The target was a glutaminase from Frondihabitans, an enzyme that hydrolyses glutamine to glutamate. The site combined an arginine-rich face with a neighbouring hydrophobic patch, and the starting design was a helical minibinder of 71 residues.

Target sequence: MTDASGDSADSAQPAIDPAQAAADLERLLRATVERLDASGARDEALGEVRLPRGFGPFKTSVQIAPVGRAWRLGILLVTSDARLFRVGRITRATETGRPQSLSLSVEQRRAERVAATKGHFAEGEVVNFEYEAIALDPESLARGDGSLSIDGSRVVLAWNSPGDRRDLAAYLDEMFVLLFDS

Starting binder: NFFDIDEEIYERAEKYAKKLLEKYKKNKSMSYNDILDEFEDWLDENYPDLEERQFQYLMFLAEIFLAKMSR

Modelled complex:
């Protein structure tokens, strides 16, 4: 049985105007970027899958090519220009060890790692790909059919399942604490 | 609990990450990625059926742990 907390998740106050929510969100993300940058947080590569070209013995292989950088905050990716993505798939650009497979998912991860090593990444770099942009505009926030929505005066994040939402500012702070507090 | 990861998995993963850190401190020829490879291999061997988001989150925690402890 879940206790009803006195938390302000209750909509006793009118819901924030979507334009104001988008403005608050932009400020939050830019503050987060400044905090990450000032802390010297290591970012990760963003990659795009390049499908094979050609045919027969001249066919190229799948590879992942670099297209940008972002900080990873659990399930979120934040770029230096304050864009937001939901984490998709992650690999590392490093040579694989033994060609053994324990399951189909392990086989897939090995193939993705091979594809990353064929890209132009630094050795051992973490590469994010198939991530999804999170819309930050007022209309998208008001609809709430993606990762972000408005709940009372707050922008909330669907972090686990669509119905499992939490305050975005709190999530970002928790991830920052995880990264830099011992 | 992030992504419904079994508490036992967290405990075993933390214990193994500590073991890997000890190995790294004794063997300076090991790279950070060599350690992550061993951790990933351990997850694959012991928990081959983890959901991808569970796998990714455990790798994320391991990366953070190892980075903090190598400072």
């Amino acid at each position: 049985m879940t206790d009803a907390s006195g938390d302000s998740a209750d909509s006793a106050q009118p819901a924030i105007d979507p334009a104001q929510a988008a403005a608050d969100l932009e400020r939050l993300l830019r503050a987060t970027v400044e905090r990450l940058d000032a802390s010297g947080a290591r970012d990760e590569a963003l990659g795009e899958v390049r499908l094979p070209r050609g045919f027969g013995p001249f066919k190229t292989s799948v590879q992942i090519a670099p297209v940008g950088r972002a900080w990873r905050l659990g399930i979120l990716l934040v770029t230096s220009d304050a864009r937001l993505f939901r984490v998709g798939r992650i690999t590392r650009a490093t040579e694989t060890g033994r060609p053994q497979s324990l399951s189909l998912s392990v086989e897939q991860r090995r193939a993705e790692r091979v594809a990353a090593t064929k890209g132009h990444f630094a050795e051992g770099e973490v590469v994010n790909f198939e991530y999804e942009a999170i819309a930050l505009d007022p209309e998208s926030l008001a609809r709430g059919d993606g990762s972000l929505s408005i709940d009372g005066s707050r922008v909330v994040l669907a972090w686990n399942s669509p119905g499992d939402r939490r305050d975005l500012a709190a999530y970002l702070d928790e991830m920052f604490v995880l990264l830099f507090d011992s | 609990n992030f992504f419904d990861i079994d508490e036992e998995i967290y405990e075993r993963a933390e214990k193994y990450a500590k073991k890997l850190l000890e190995k790294y401190k004794k063997n300076k020829s090991m790279s950070y990625n060599d350690i992550l490879d061993e951790f990933e291999d351990w997850l694959d061997e012991n928990y081959p059926d983890l959901e991808e988001r569970q796998f990714q989150y455990l790798m994320f925690l391991a990366e953070i742990f190892l980075a903090k402890m190598s400072r």

The binder's second helix faced target Arg92, Arg109 and Arg113, while its third reached Leu178 and Leu179. All structures and binding changes described here were computed, not measured at the bench.

## Trial 1: F60W

In this binder, F60W boosted predicted binding. Phe60, on the third helix, had packed against target Arg72, Gly74, Leu178 and Leu179. Tryptophan kept those neighbours and added Leu73 and Met175, probably because its larger ring filled the patch more completely. This design became the parent.

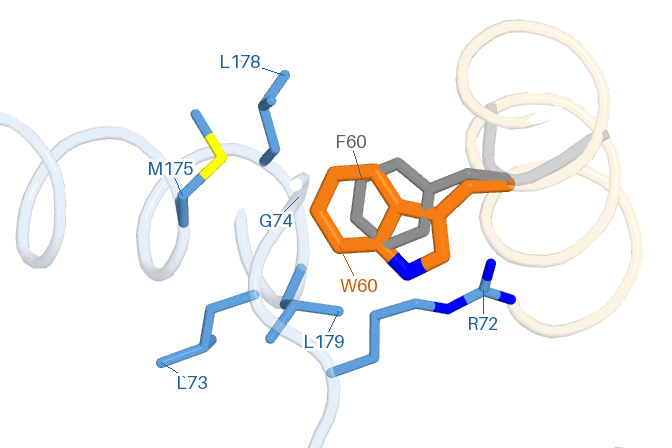
F60W beside target Arg72, Leu73, Gly74, Met175, Leu178 and Leu179, with the old side chain gray, the new one orange and target residues blue. These views use one predicted model apiece and draw its polar contacts as dashes; only those that persist from model to model count as bonds in the text.

## Trial 2: I64K

The binder bearing I64K was predicted to stick far worse than the parent. One turn beyond Trp60, Ile64 had rested on target Leu179, whereas lysine lay against Leu178. A charge was probably poorly accommodated among these leucines, and the replacement was dropped.

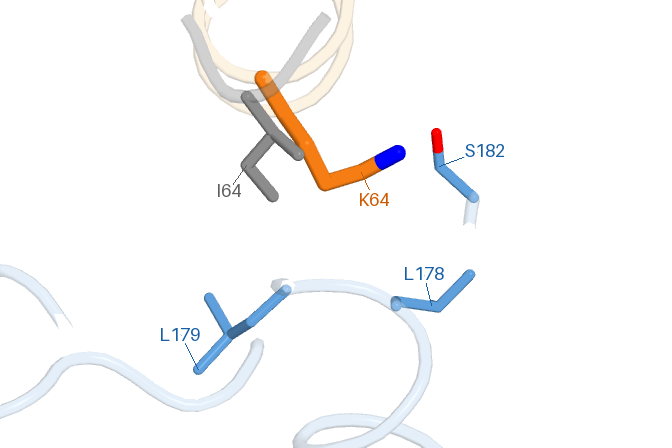
I64K with target Leu178, Leu179 and Ser182.

## Trial 3: E63K

Swapped into the parent, E63K severely impaired modelled binding. Binder Glu63 had formed a salt bridge with target Arg72 while sitting close to target Glu44. Lysine reversed the arrangement, pairing with Glu44, approaching Arg72 and touching Val126. The two pairings were apparently not interchangeable, and Glu63 stayed.

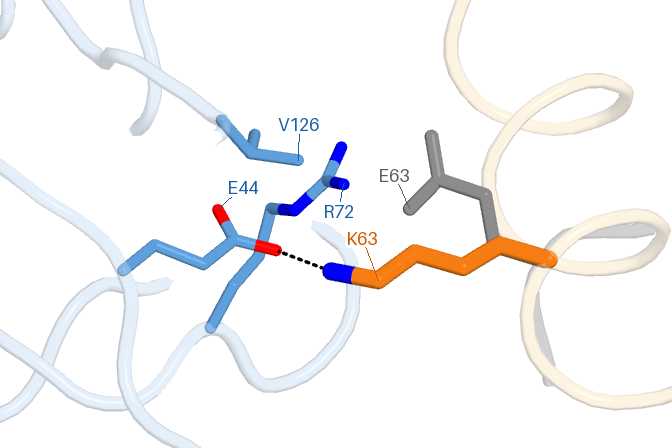
E63K with target Glu44, Arg72 and Val126.

## Trial 4: N33S, D37N, Q56A

Predicted binding after N33S, D37N and Q56A was worse than the parent's. On the second helix, Ser33 lost asparagine's hydrogen bond to target Arg92, and Asn37 exchanged salt bridges with Arg92 and Arg113 for hydrogen bonds to those residues and Thr96. On the third, Ala56 lost glutamine's bond to the target Gly88 backbone, although its own backbone bonded to Arg72. No single replacement could be blamed, and none was kept.

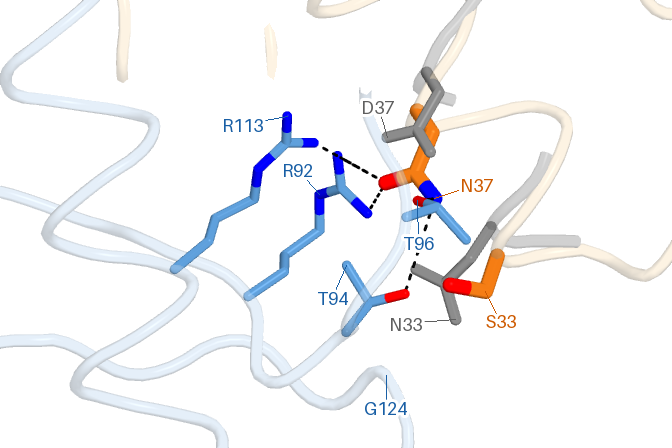
D37N and N33S with target Arg92, Thr94, Thr96, Arg113 and Gly124.

## Trial 5: E40R, D44S, R53K

Together, E40R, D44S and R53K sharply reduced predicted binding, leaving no reliable placement of the binder. In the parent, Glu40 had paired with target Arg92 and Arg109, Asp44 with Arg109, and Arg53 had hydrogen-bonded to Asn160. Putting an arginine among target arginines made E40R the natural suspect, though it was not tested alone. All three were discarded.

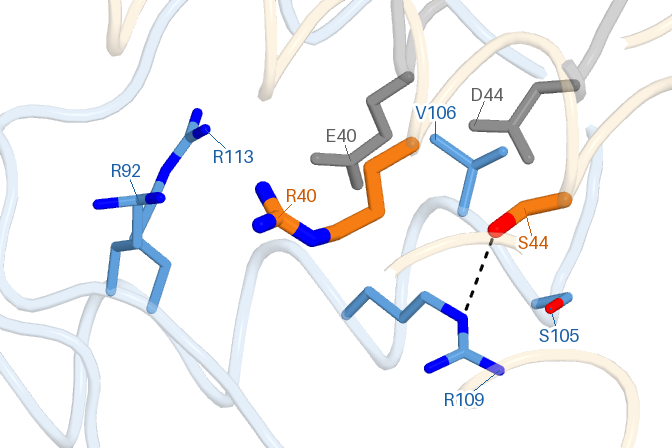
D44S and E40R with target Arg92, Ser105, Val106, Arg109 and Arg113.

## Trial 6: D37A

With D37A, the binder's computed hold on the target loosened. Alanine gave up the salt bridges to target Arg92 and Arg113 and only grazed Thr94, while binder Asn33 and Leu36 also lost their contacts with Arg92. The position seemed to need a polar group that could reach the arginines, so Asp37 remained.

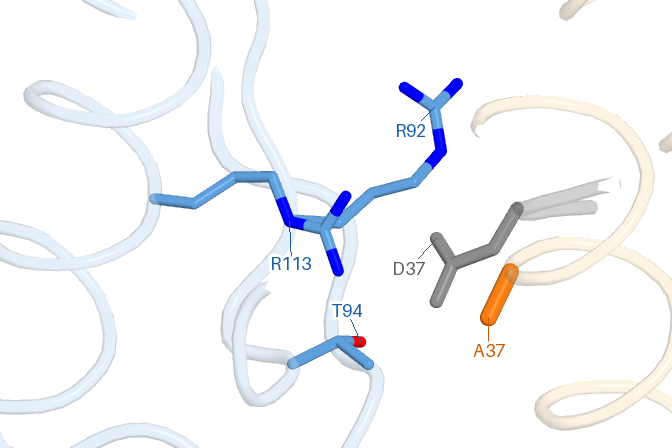
D37A with target Arg92, Thr94 and Arg113.

## Trial 7: F3L, Y16Q, D37N

In this binder, F3L, Y16Q and D37N left predicted binding about the same. Near the N-terminus, Leu3 kept phenylalanine's contact with target Ile75 but lost Trp159 and Asn160. Position 16, on the first helix, had no lasting target contact either way. Asn37 hydrogen-bonded to Arg92 and Arg113, suggesting that a neutral amide could stand in for the salt bridges. The parent was retained.

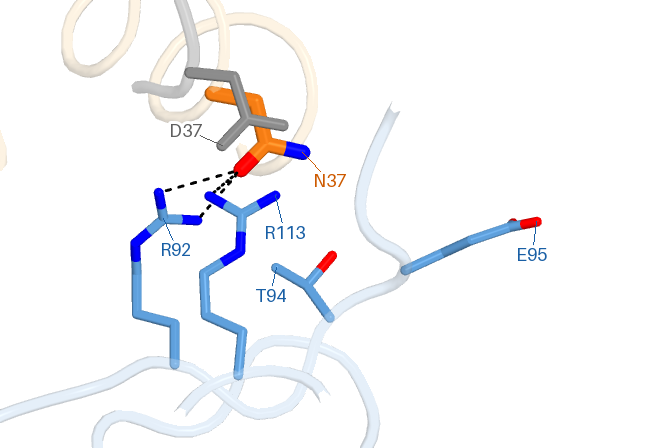
D37N with target Arg92, Thr94, Glu95 and Arg113.

## Trial 8: K68I

The K68I binder was expected to stick less well than the parent. Lys68, late in the third helix, had hydrogen-bonded to the backbone of target Leu178 and Asp181, at the end of a target helix. Isoleucine packed against Phe180 and Ser182, but its side chain could donate no such bonds, which may explain the loss. Lysine stayed.

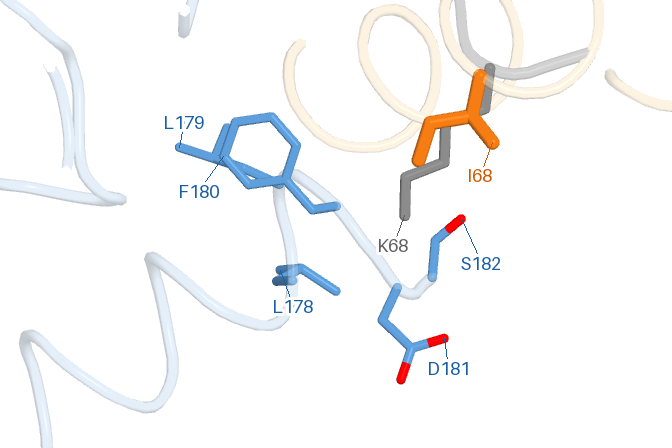
K68I with target Leu178, Leu179, Phe180, Asp181 and Ser182.

## Trial 9: D44A

Introduced into the parent, D44A improved modelled binding. Asp44, on the second helix, had touched target Val106 and paired with Arg109. Alanine surrendered that salt bridge but packed against Ser105 and Val106, and its backbone hydrogen-bonded to Ser105. The binder shifted, with its Asp37 gaining a bond to target Thr94 and its Glu40 losing the bridge to Arg109. The small side chain may have allowed a better overall seating. This became the parent.

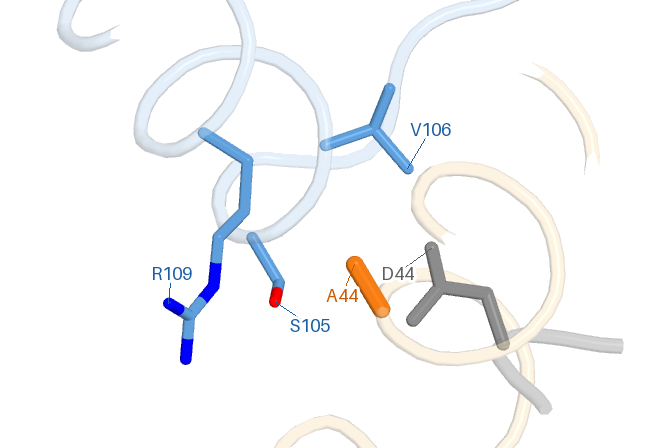
D44A with target Ser105, Val106 and Arg109.

## Trial 10: F3T, N33A, K68Y

After F3T, N33A and K68Y, predicted binding was far worse, and no convincing complex emerged. In the parent, Phe3 had packed against target Ile75 and Trp159, Asn33 had rested on Thr94, and Lys68 had only brushed Asp181 and Ser182. Threonine offered less hydrophobic surface, alanine lacked the amide and tyrosine added a rigid ring, but their effects could not be separated. None was carried forward.

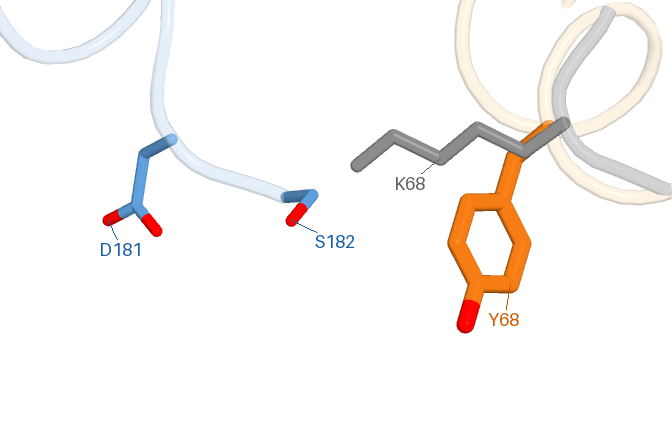
K68Y, laid onto the parent's pose, with target Asp181 and Ser182.

## Trial 11: M59H

M59H reduced computed binding. At this third-helix position, methionine and histidine alike scarcely reached target Arg92, and the only gain elsewhere was a bond from binder Arg53 to the target Asn160 backbone. The contacts did not explain the decline, and Met59 stayed.

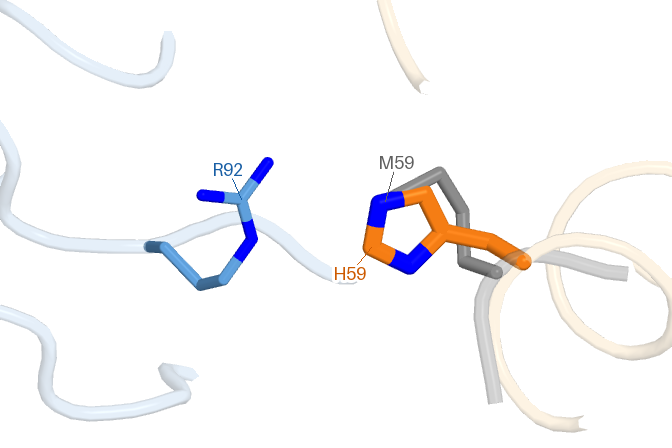
M59H with target Arg92.

## Trial 12: F3L, Y32E, R53F

With F3L, Y32E and R53F, the predicted hold tightened. Arg53 had hydrogen-bonded to target Trp159 and Asn160 but lay near the like charge of Arg86. Phenylalanine removed that charge and packed against Trp159 and Asn160. Leu3 kept Ile75 and released Trp159, while position 32 stayed clear of the target. Binder Phe2 also gained contacts with target Arg166 and Tyr171. Aromatic packing and relief of repulsion were plausible reasons, but no replacement was isolated. All three entered the new parent.

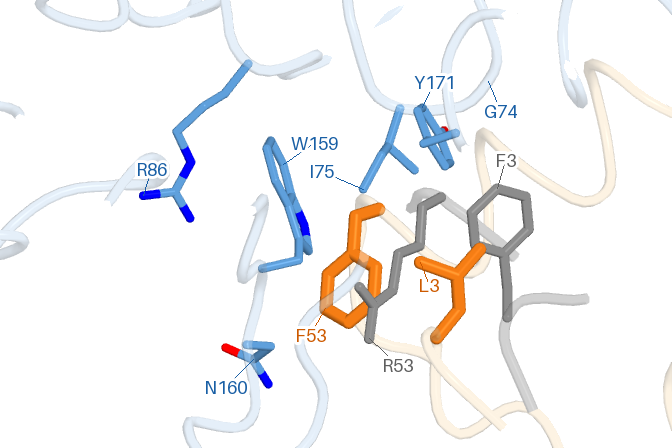
R53F and F3L with target Gly74, Ile75, Arg86, Trp159, Asn160 and Tyr171.

## Trial 13: Q56A

In this parent, Q56A made little difference to predicted binding. Gln56 had packed against target Val87 and Ile90. Alanine kept Ile90 and made a backbone hydrogen bond to Arg72, and binder Met59 also came against Ile90. The long side chain appeared dispensable here, but with no gain the parent stood.

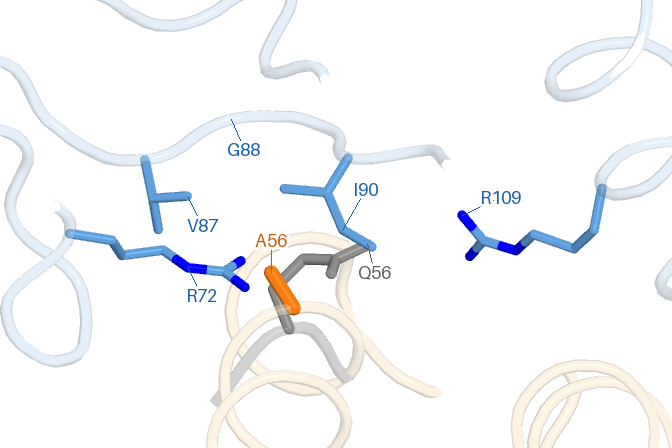
Q56A with target Arg72, Val87, Gly88, Ile90 and Arg109.

## Trial 14: N33S, D37N, S70L

The binder bearing N33S, D37N and S70L was predicted to stick about as well as the parent. Ser33 lost asparagine's bond to the target Gly124 backbone, while Asn37 hydrogen-bonded to Arg92, Thr94 and Arg113, again apparently covering for aspartate. Position 70, in the tail, made no stable target contact before or after. These replacements were not kept.

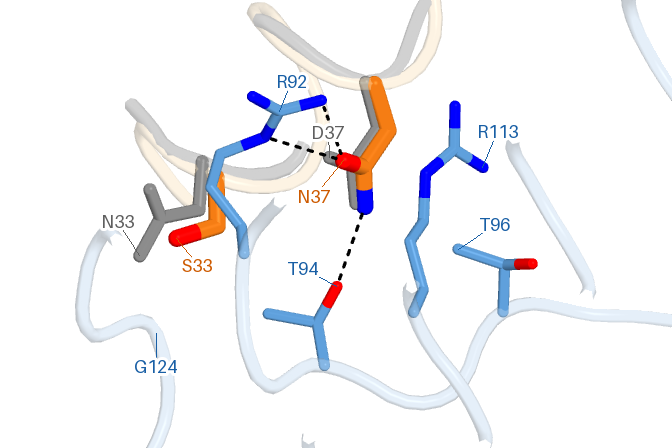
D37N and N33S with target Arg92, Thr94, Thr96, Arg113 and Gly124.

## Trial 15: F55W

Placed in the parent, F55W greatly weakened modelled binding. Phe55, on the third helix, had packed against target Arg109, which tryptophan hardly touched. Binder Glu40 also lost its packing on Arg109, and Asp37 its bond to Thr94. The larger ring probably fitted poorly and disturbed the neighbouring helix's contacts, so phenylalanine remained.

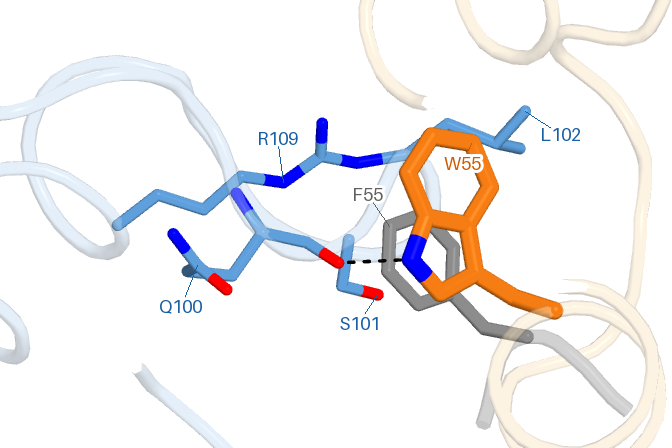
F55W with target Gln100, Ser101, Leu102 and Arg109.

## Trial 16: Y57V

Computed binding after Y57V was worse than the parent's. Tyr57, also on the third helix, had covered target Gly74 and Ile75, whereas valine merely skimmed Ile75 and Trp159. Binder Leu3 lost Ile75 too, and Trp60 its bond to the target Arg72 backbone. Valine was probably too short to complete this hydrophobic cluster, and it was not adopted.

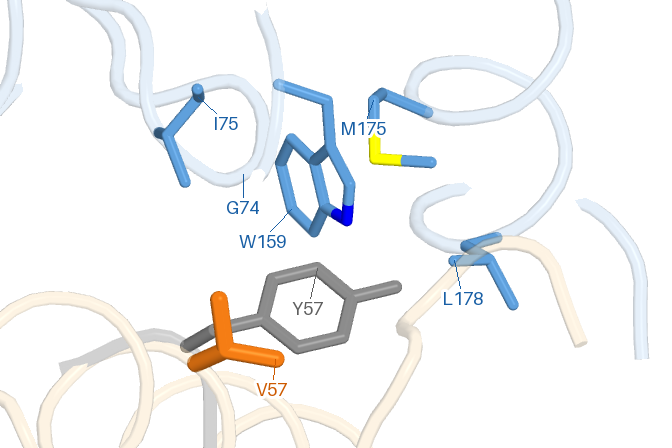
Y57V with target Gly74, Ile75, Trp159, Met175 and Leu178.

## What the target wants

The best design came from trial 12 and carried F3L, Y32E, D44A, R53F and F60W. It was predicted to bind far better than the start, with a confidently modelled interface.

Final binder: NFLDIDEEIYERAEKYAKKLLEKYKKNKSMSENDILDEFEDWLAENYPDLEEFQFQYLMWLAEIFLAKMSR

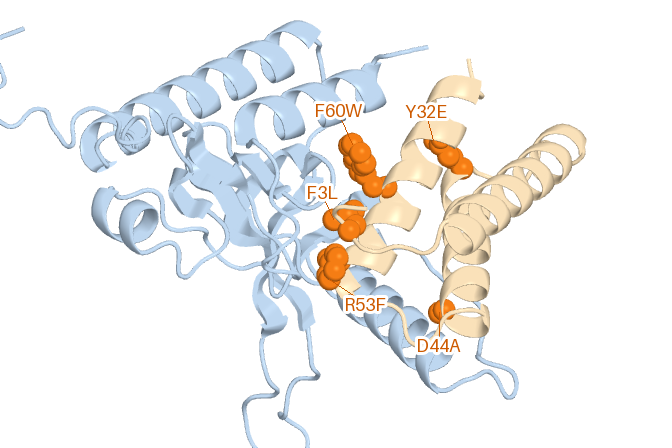
The final complex, with the target pale blue, the binder pale orange and side chains that differ from the start as orange spheres.

On the hydrophobic side, the predictions favored binder Trp60 against target Met175, Leu178 and Leu179, a nonpolar residue at 64 and an aromatic ring at 57 over Gly74 and Ile75. Binder Phe2, Leu3 and Phe53 extended that packing around Ile75 and Trp159, though their individual contributions were not established.

Across the basic face, the favored design set Asp37, Glu40, Asp41, Glu52 and Glu63 against target arginines. Asparagine appeared tolerable at 37, and alanine was preferred to aspartate at 44, beside target Ser105 and Val106. Binder Phe55 against target Arg109, Lys68 near the target's C-terminal backbone and Met59 were best left alone, while position 56 tolerated alanine in the final parent.

The predictions argued against lysine at 63 or 64, alanine at 37, tryptophan at 55, valine at 57, histidine at 59, isoleucine at 68 and, less certainly, arginine at 40.